# Substitutions in a nanobody directed at a Planctomycetaceae heme biosynthesis enzyme

The target was an enzyme of heme biosynthesis from Planctomycetaceae, possibly a single domain of it. The binding site was a largely helical surface, with exposed aromatic and aliphatic side chains among charged ones.

Target sequence: MSRLEKLKQMLQETPQDSFLRYALALELVKAGETTSGLEALDSLIADDPDYVAAYFQKAQVLAEDEQTVLAREACQAGIVAAKRVGDAHAAGEMTAFLETLED

Starting nanobody (VHH, 123 residues): DVQLVESGGGLVQPGGSLRLSCAASGFTSSLLVMGWFRQAPGKEREFIGAILLAADITFYAVSEWGRFTISRDNSKNTLYLQMNSLRPEDTAVYYCAAAKIPDDLPKRINAYWGQGTLVTVSS

Numbering runs sequentially along each chain and follows no antibody scheme. In the starting model, target F19 was surrounded by binder V33 (CDR1), A50, L52 and F59 (CDR2), and P102 (CDR3), while binder framework residue V62 lay against target F56 and E93. All structures and binding effects were computed, and experiments would be needed to confirm them.

## 1. A54D/I57Q

Compared with the starting design, A54D/I57Q was predicted to bind far worse. In CDR2, A54 had only grazed target K6, whereas I57 had rested against target R3, L7 and E27. The variant could not be placed reliably on the target. Losing the nonpolar surface of I57 may have contributed, but the substitutions were not separated, and the starting design was retained.

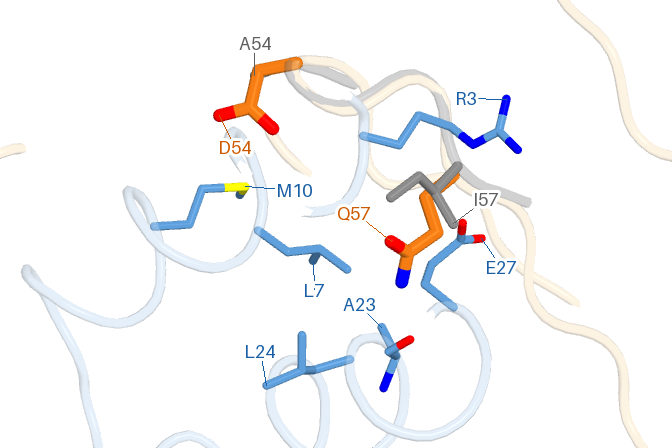
A54D/I57Q laid onto the earlier pose near target R3, L7, M10 and E27, with old side chains in gray, new ones in orange and target residues in blue. Only one of the repeated predictions is pictured each time, with dashes for its possible hydrogen bonds; the discussion ignores those that don't recur across predictions.

## 2. P106L

With P106L in place, the target was predicted to be engaged about as well as by the starting design. This CDR3 proline had made marginal contact with target F19, and leucine reached both F19 and Y51. The added hydrophobic contact brought no evident benefit, and the substitution was not kept.

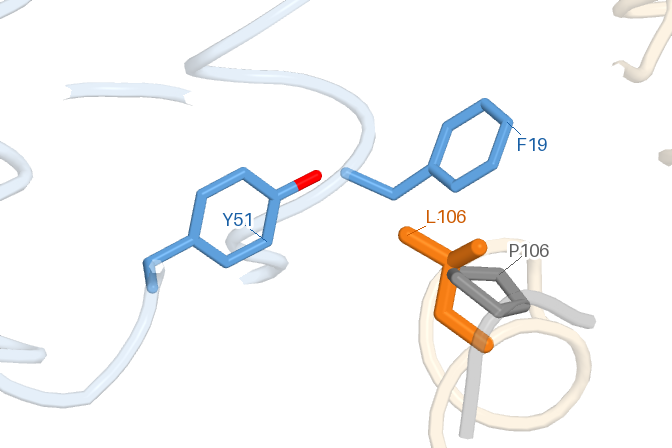
P106L beside target F19 and Y51.

## 3. D56N/P106A

D56N/P106A made the modelled binder neither tighter nor looser than the starting design. At CDR2 position 56, asparagine brushed target R3 just as aspartate had, while A106 settled against target F19. Neither the charge at 56 nor the proline ring at 106 appeared essential in this background. The starting design remained the best so far.

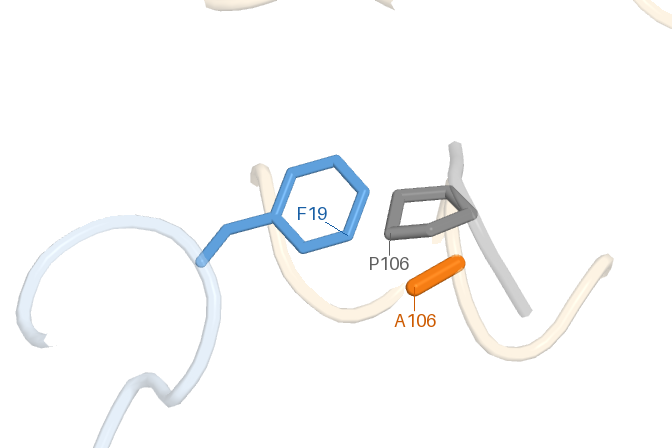
P106A beside target F19.

## 4. L32K/A55V

The L32K/A55V variant looked, in the predictions, like a better binder than the starting design. In CDR2, valine turned the glancing contacts of A55 with target R3 and K6 into close packing, plausibly by covering the aliphatic stems of these basic side chains. In CDR1, L32 had made no consistent contact, and lysine came just within reach of target E13, while binder V33 lost its contact with target F19. Neither substitution could be credited alone, and both were carried forward.

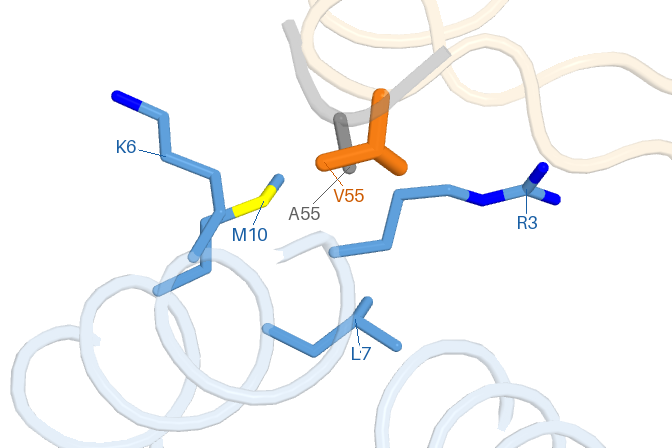
A55V among target R3, K6, L7 and M10.

## 5. A54Y/I57K

For A54Y/I57K, the result was improved predicted binding over the L32K/A55V design. In that design, A54 had lain against target M10. Tyrosine covered both K6 and M10 on this helix, hydrogen-bonded to Q9 and made a backbone hydrogen bond to K6. Binder K57 exchanged the packing of isoleucine for a salt bridge with target E27, although it also approached the like-charged target K30.

Nearby, binder D56 gained a backbone hydrogen bond to target R3 and binder K32 met target M10, while binder V55 lost target K6. The pair entered the best design so far, although the gain did not show that each substitution had helped.

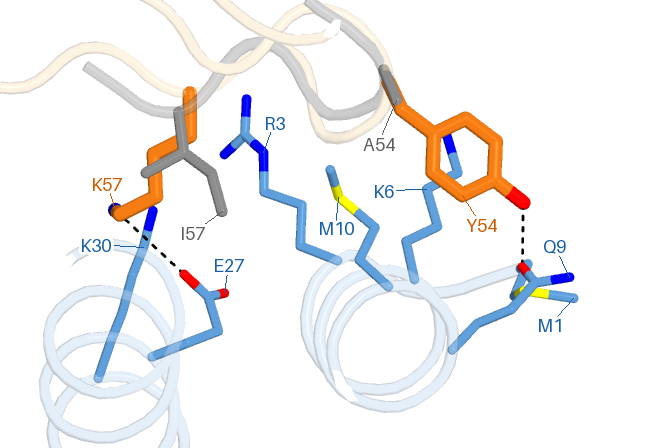
A54Y/I57K with target K6, Q9, M10, E27 and K30.

## 6. L52Y

In predicted binding, the L52Y variant fell far short of the best design so far. L52, in CDR2, had fitted against target F19 and L20, and with tyrosine no dependable binding mode emerged. This hydrophobic spot probably could not accommodate a larger ring with a polar tip. L52 was retained.

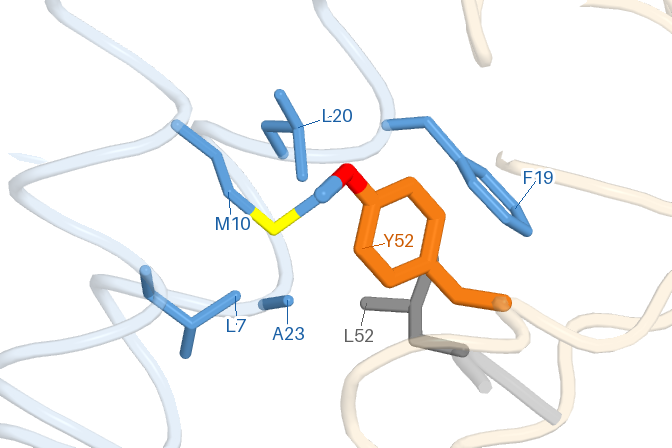
L52Y near target L7, M10, F19, L20 and A23.

## 7. Y54E

Set against the best design so far, Y54E was computed to bind worse. Glutamate still touched target M10 but lost the packing against K6 and the hydrogen bonds to K6 and Q9. This single substitution showed that the side chain at 54 mattered, presumably because a broad ring covered the helix better than a flexible acid. Y54 stayed.

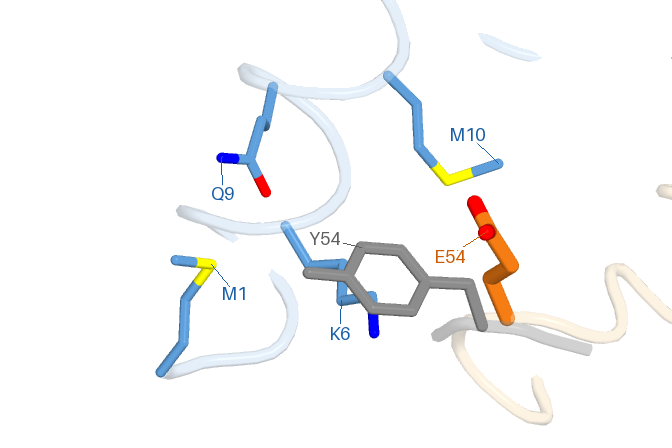
Y54E beside target K6, Q9 and M10.

## 8. K32L/Y54E

With K32L/Y54E in place, modelled engagement of the target was worse than for the best design so far. Binder K32 had lain against target M10 and formed a salt bridge with E13, whereas leucine only skimmed M10. This time binder E54 formed a salt bridge with target K6, which evidently did not offset the losses. Because Y54E alone was also worse, the cost of K32L remained unclear. Neither was kept.

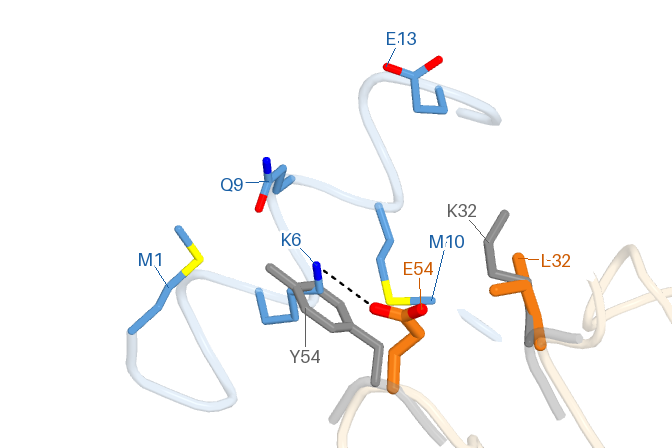
K32L/Y54E with target K6, Q9, M10 and E13.

## 9. Y54H/P102N

Y54H/P102N was predicted to make the binder much looser than the best design so far. P102, in CDR3, had nestled against target D17, F19 and L20, and Y54 had spanned target K6, Q9 and M10. The variant gave no trustworthy complex and was dropped. A polar, more flexible asparagine may have suited the hydrophobic patch poorly, but the histidine could also have contributed.

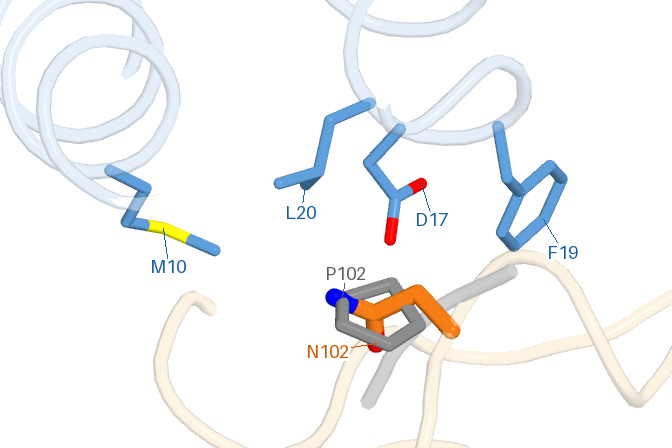
P102N near target M10, D17, F19 and L20.

## 10. P102K

The P102K variant looked like a far worse binder than the best design so far in the calculations. No reliable pose was found, even with Y54 intact. Although lysine might in principle have paired with target D17, the result suggested that the space beside target F19 and L20 favored the compact, nonpolar proline, which was retained.

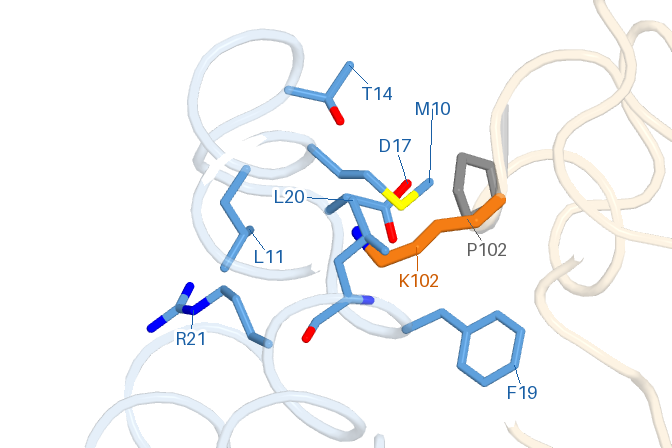
P102K laid onto the earlier pose near target M10, D17, F19 and L20.

## 11. D56A

The outcome for D56A was a large deterioration in predicted binding from the best design so far. The backbone hydrogen bond between binder D56 and target R3 gave way to a faint contact. Binder Y54 also lost its hydrogen bonds to target K6 and Q9, and binder K57 came close to the like-charged R3. Aspartate may therefore have shaped CDR2 and tempered its local charge. Asparagine had been tolerated in variant 3, but it is closer in shape and was tested before this bonding network formed. D56 was kept.

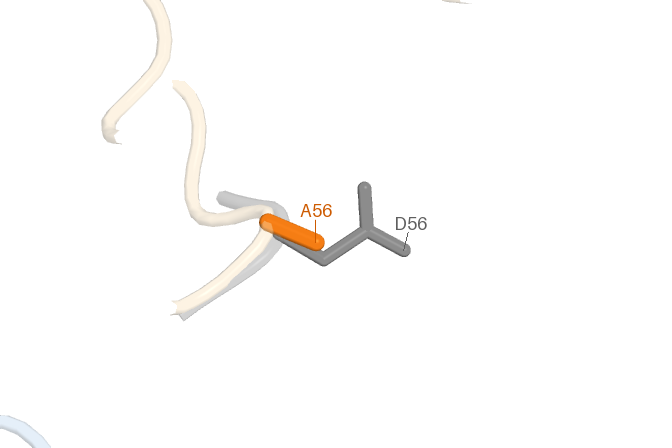
D56A, with no target residue close enough to be drawn.

## 12. V55K

The V55K variant was predicted to underperform the best design so far by a wide margin. Binder V55 had sat against target R3 and L7, with a backbone hydrogen bond to R3. The variant's placement was uncertain, but a long cationic side chain would be expected to fit poorly beside hydrophobic L7 and basic R3 and K6. Valine remained.

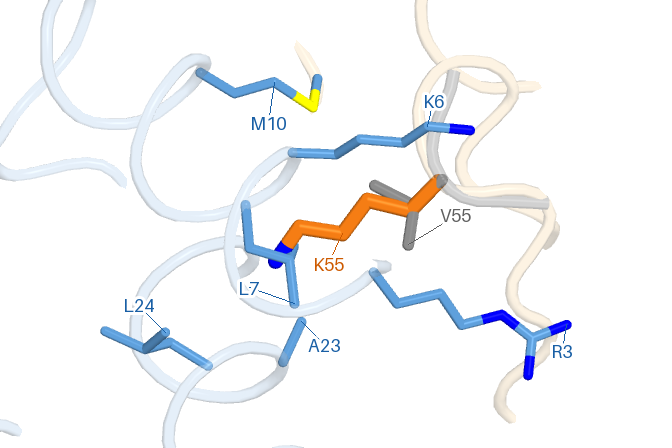
V55K laid onto the earlier pose near target R3, K6, L7 and M10.

## 13. K57M

Relative to the best design so far, K57M was predicted to bind better. Methionine gave up the salt bridge with target E27, removed the positive charge near target K30 and lay against target R3, L7 and A23. Binder V55 regained target K6, although Y54 lost its backbone hydrogen bond to that residue. Nonpolar packing here was apparently worth more than an ion pair with a repulsive neighbor, which also suggested that A54Y had driven the gain in variant 5. K57M was carried forward.

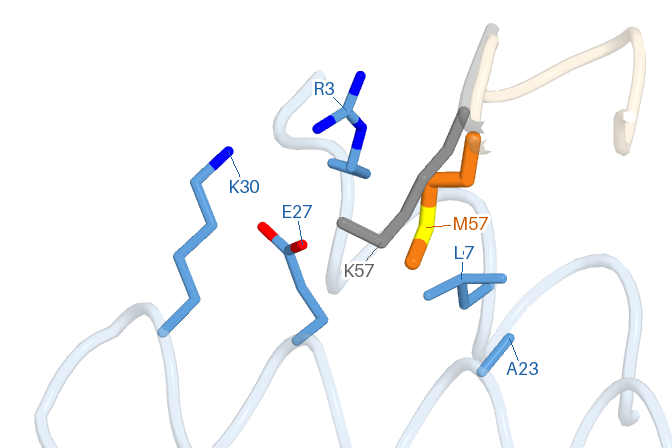
K57M among target R3, L7, A23, E27 and K30.

## 14. F59Y

With F59Y in place, the target was predicted to be engaged less well than by the M57 design. In CDR2, F59 had contacted target F19, Y22, A23 and L26, but tyrosine preserved only F19 and L26. The added hydroxyl, costly to bury without a partner, may have displaced the ring. Phenylalanine was retained.

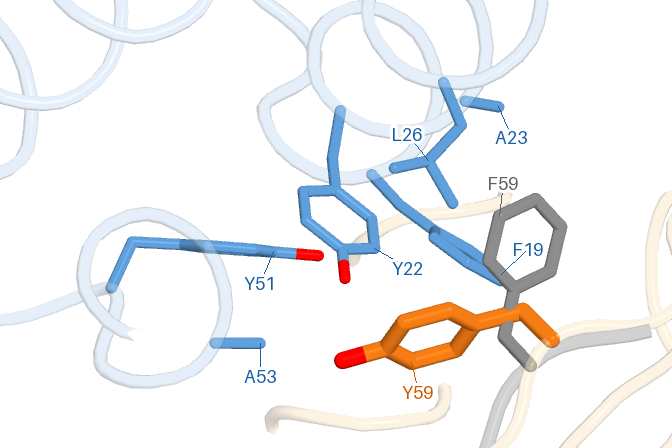
F59Y with target F19, Y22, A23 and L26.

## 15. M57L/P106F

M57L/P106F made the computed binding far looser than that of the best design so far. Branched L57 touched target R3 and E27 but missed L7 and A23. At binder position 106, phenylalanine contacted target Y51 in place of F19, and nearby binder D103 lost its hydrogen bonds to the backbone of target S18 and F19. Poorer CDR2 packing, a disturbed CDR3 or both could have been responsible. Neither substitution was kept.

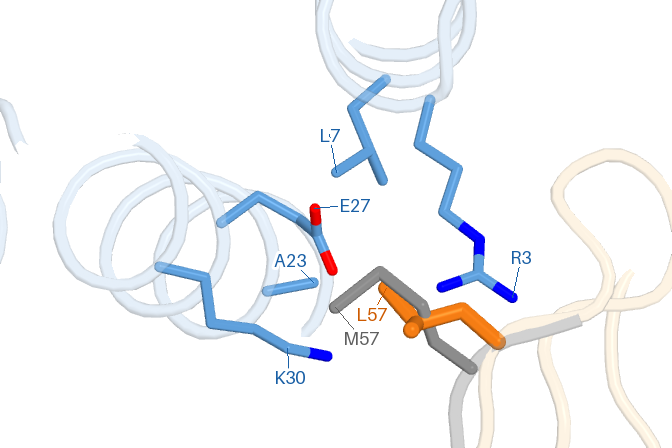
M57L near target R3, L7, A23 and E27.

## 16. L52E

The L52E variant appeared in the models to be a far worse binder than the best design so far. Glutamate contacted target M10 and F19 but lost L20, and the salt bridge between binder K32 and target E13 disappeared. Placing a carboxylate among nonpolar side chains was probably costly. Together with L52Y, this pointed to a need for both suitable size and hydrophobicity, and leucine stayed.

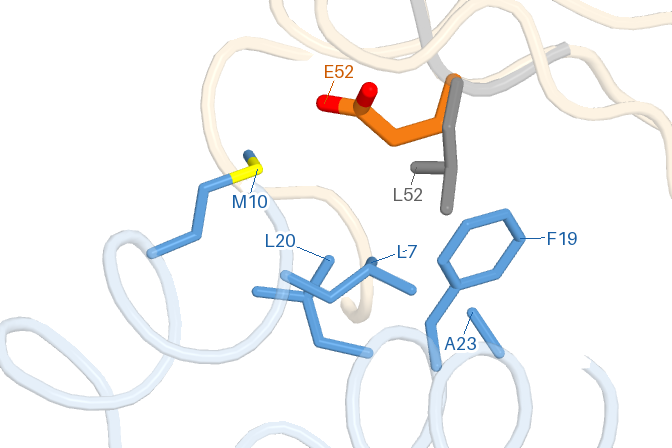
L52E near target M10, F19 and L20.

## 17. D103P

For D103P, the finding was that predicted binding deteriorated sharply from the best design so far. Despite lying near the like-charged target D17, CDR3 residue D103 had made a backbone hydrogen bond to it and had bonded to the backbone of target S18 and F19. Proline merely rested against D17, and the salt bridge from binder K32 to target E13 was also lost. Lacking both an amide hydrogen and a polar side chain, proline presumably could not anchor the start of this target helix. It was discarded.

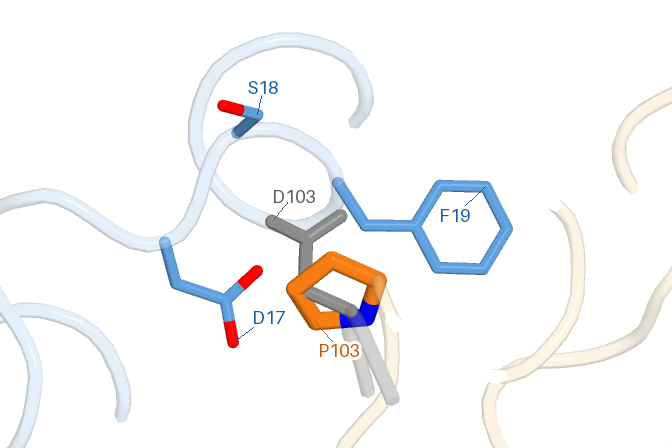
D103P beside target D17, S18 and F19.

## 18. D103E/P106V

Predicted binding of the D103E/P106V variant roughly paralleled that of the best design so far. Glutamate preserved the hydrogen bonds to target D17 and S18, though not F19, and valine contacted F19 as proline had. Binder framework residue W65 gained packing and a hydrogen bond with target E93. A longer carboxylate thus seemed acceptable in this combination, but the pair offered no advantage and was not adopted.

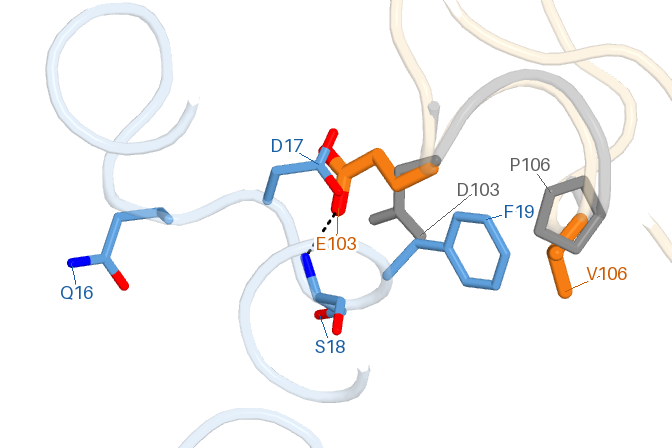
D103E/P106V with target Q16, D17, S18 and F19.

## 19. V33F/L52W

Against the best design so far, V33F/L52W was computed to bind far worse. Binder V33 and L52 had both bordered target F19, with L52 also reaching L20. No convincing complex was obtained, and the pair was rejected. The bulky rings probably crowded F19, consistent with L52Y, although their individual effects were not resolved.

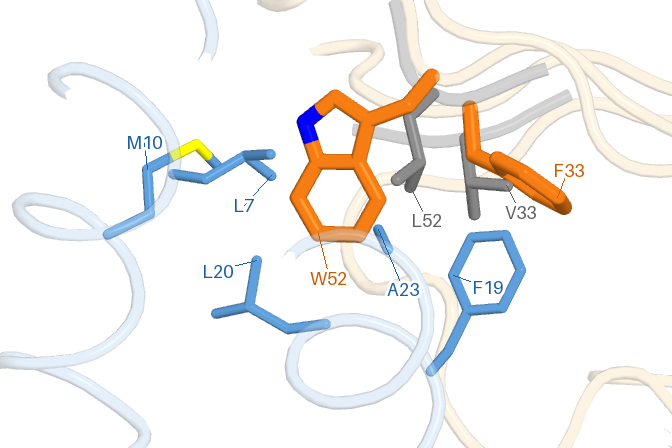
V33F/L52W near target M10, F19, L20 and A23.

## The best design and the target's preferences

The best design overall was variant 13, which differed from the start by L32K/A54Y/A55V/I57M. It was predicted to bind far better than the starting design, and its interface was modelled with confidence.

Final nanobody: DVQLVESGGGLVQPGGSLRLSCAASGFTSSLKVMGWFRQAPGKEREFIGAILLYVDMTFYAVSEWGRFTISRDNSKNTLYLQMNSLRPEDTAVYYCAAAKIPDDLPKRINAYWGQGTLVTVSS

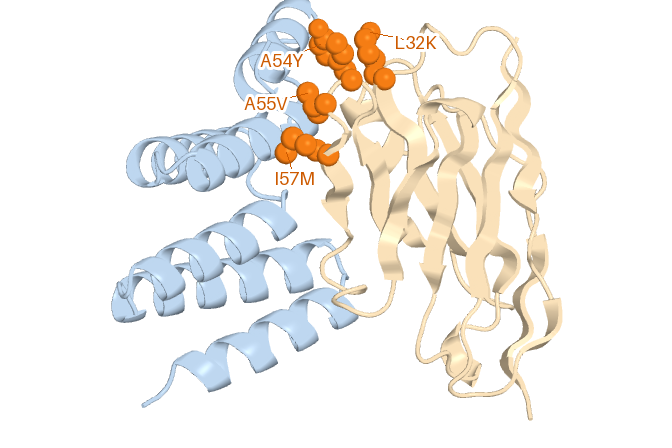
The final complex, with the target in pale blue, the binder in pale orange and side chains that differ from the start as orange spheres.

The predictions favored a closely fitted, nonpolar surround for target F19 and its neighbors, built from binder L52, F59 and P102 and bordered by V33 and A50. Beside it, they favored a carboxylate at binder position 103 that could hydrogen-bond to the target backbone. Position 106 was more permissive, with alanine, valine and leucine each appearing in variants of about equal standing.

Along the target's first helix, the preferred CDR2 had tyrosine at 54, a small hydrophobic residue such as valine at 55, aspartate at 56 and a flexible, nonpolar methionine at 57. Binder K32 paired with target E13, although its own contribution was never isolated.

The predictions argued against aromatic bulk or an acid at 52, an acid at 54, lysine at 55 or 102, alanine at 56, a hydroxyl on F59 and proline at 103. At both 54 and 57, they preferred a well-packed side chain to one that offered a salt bridge.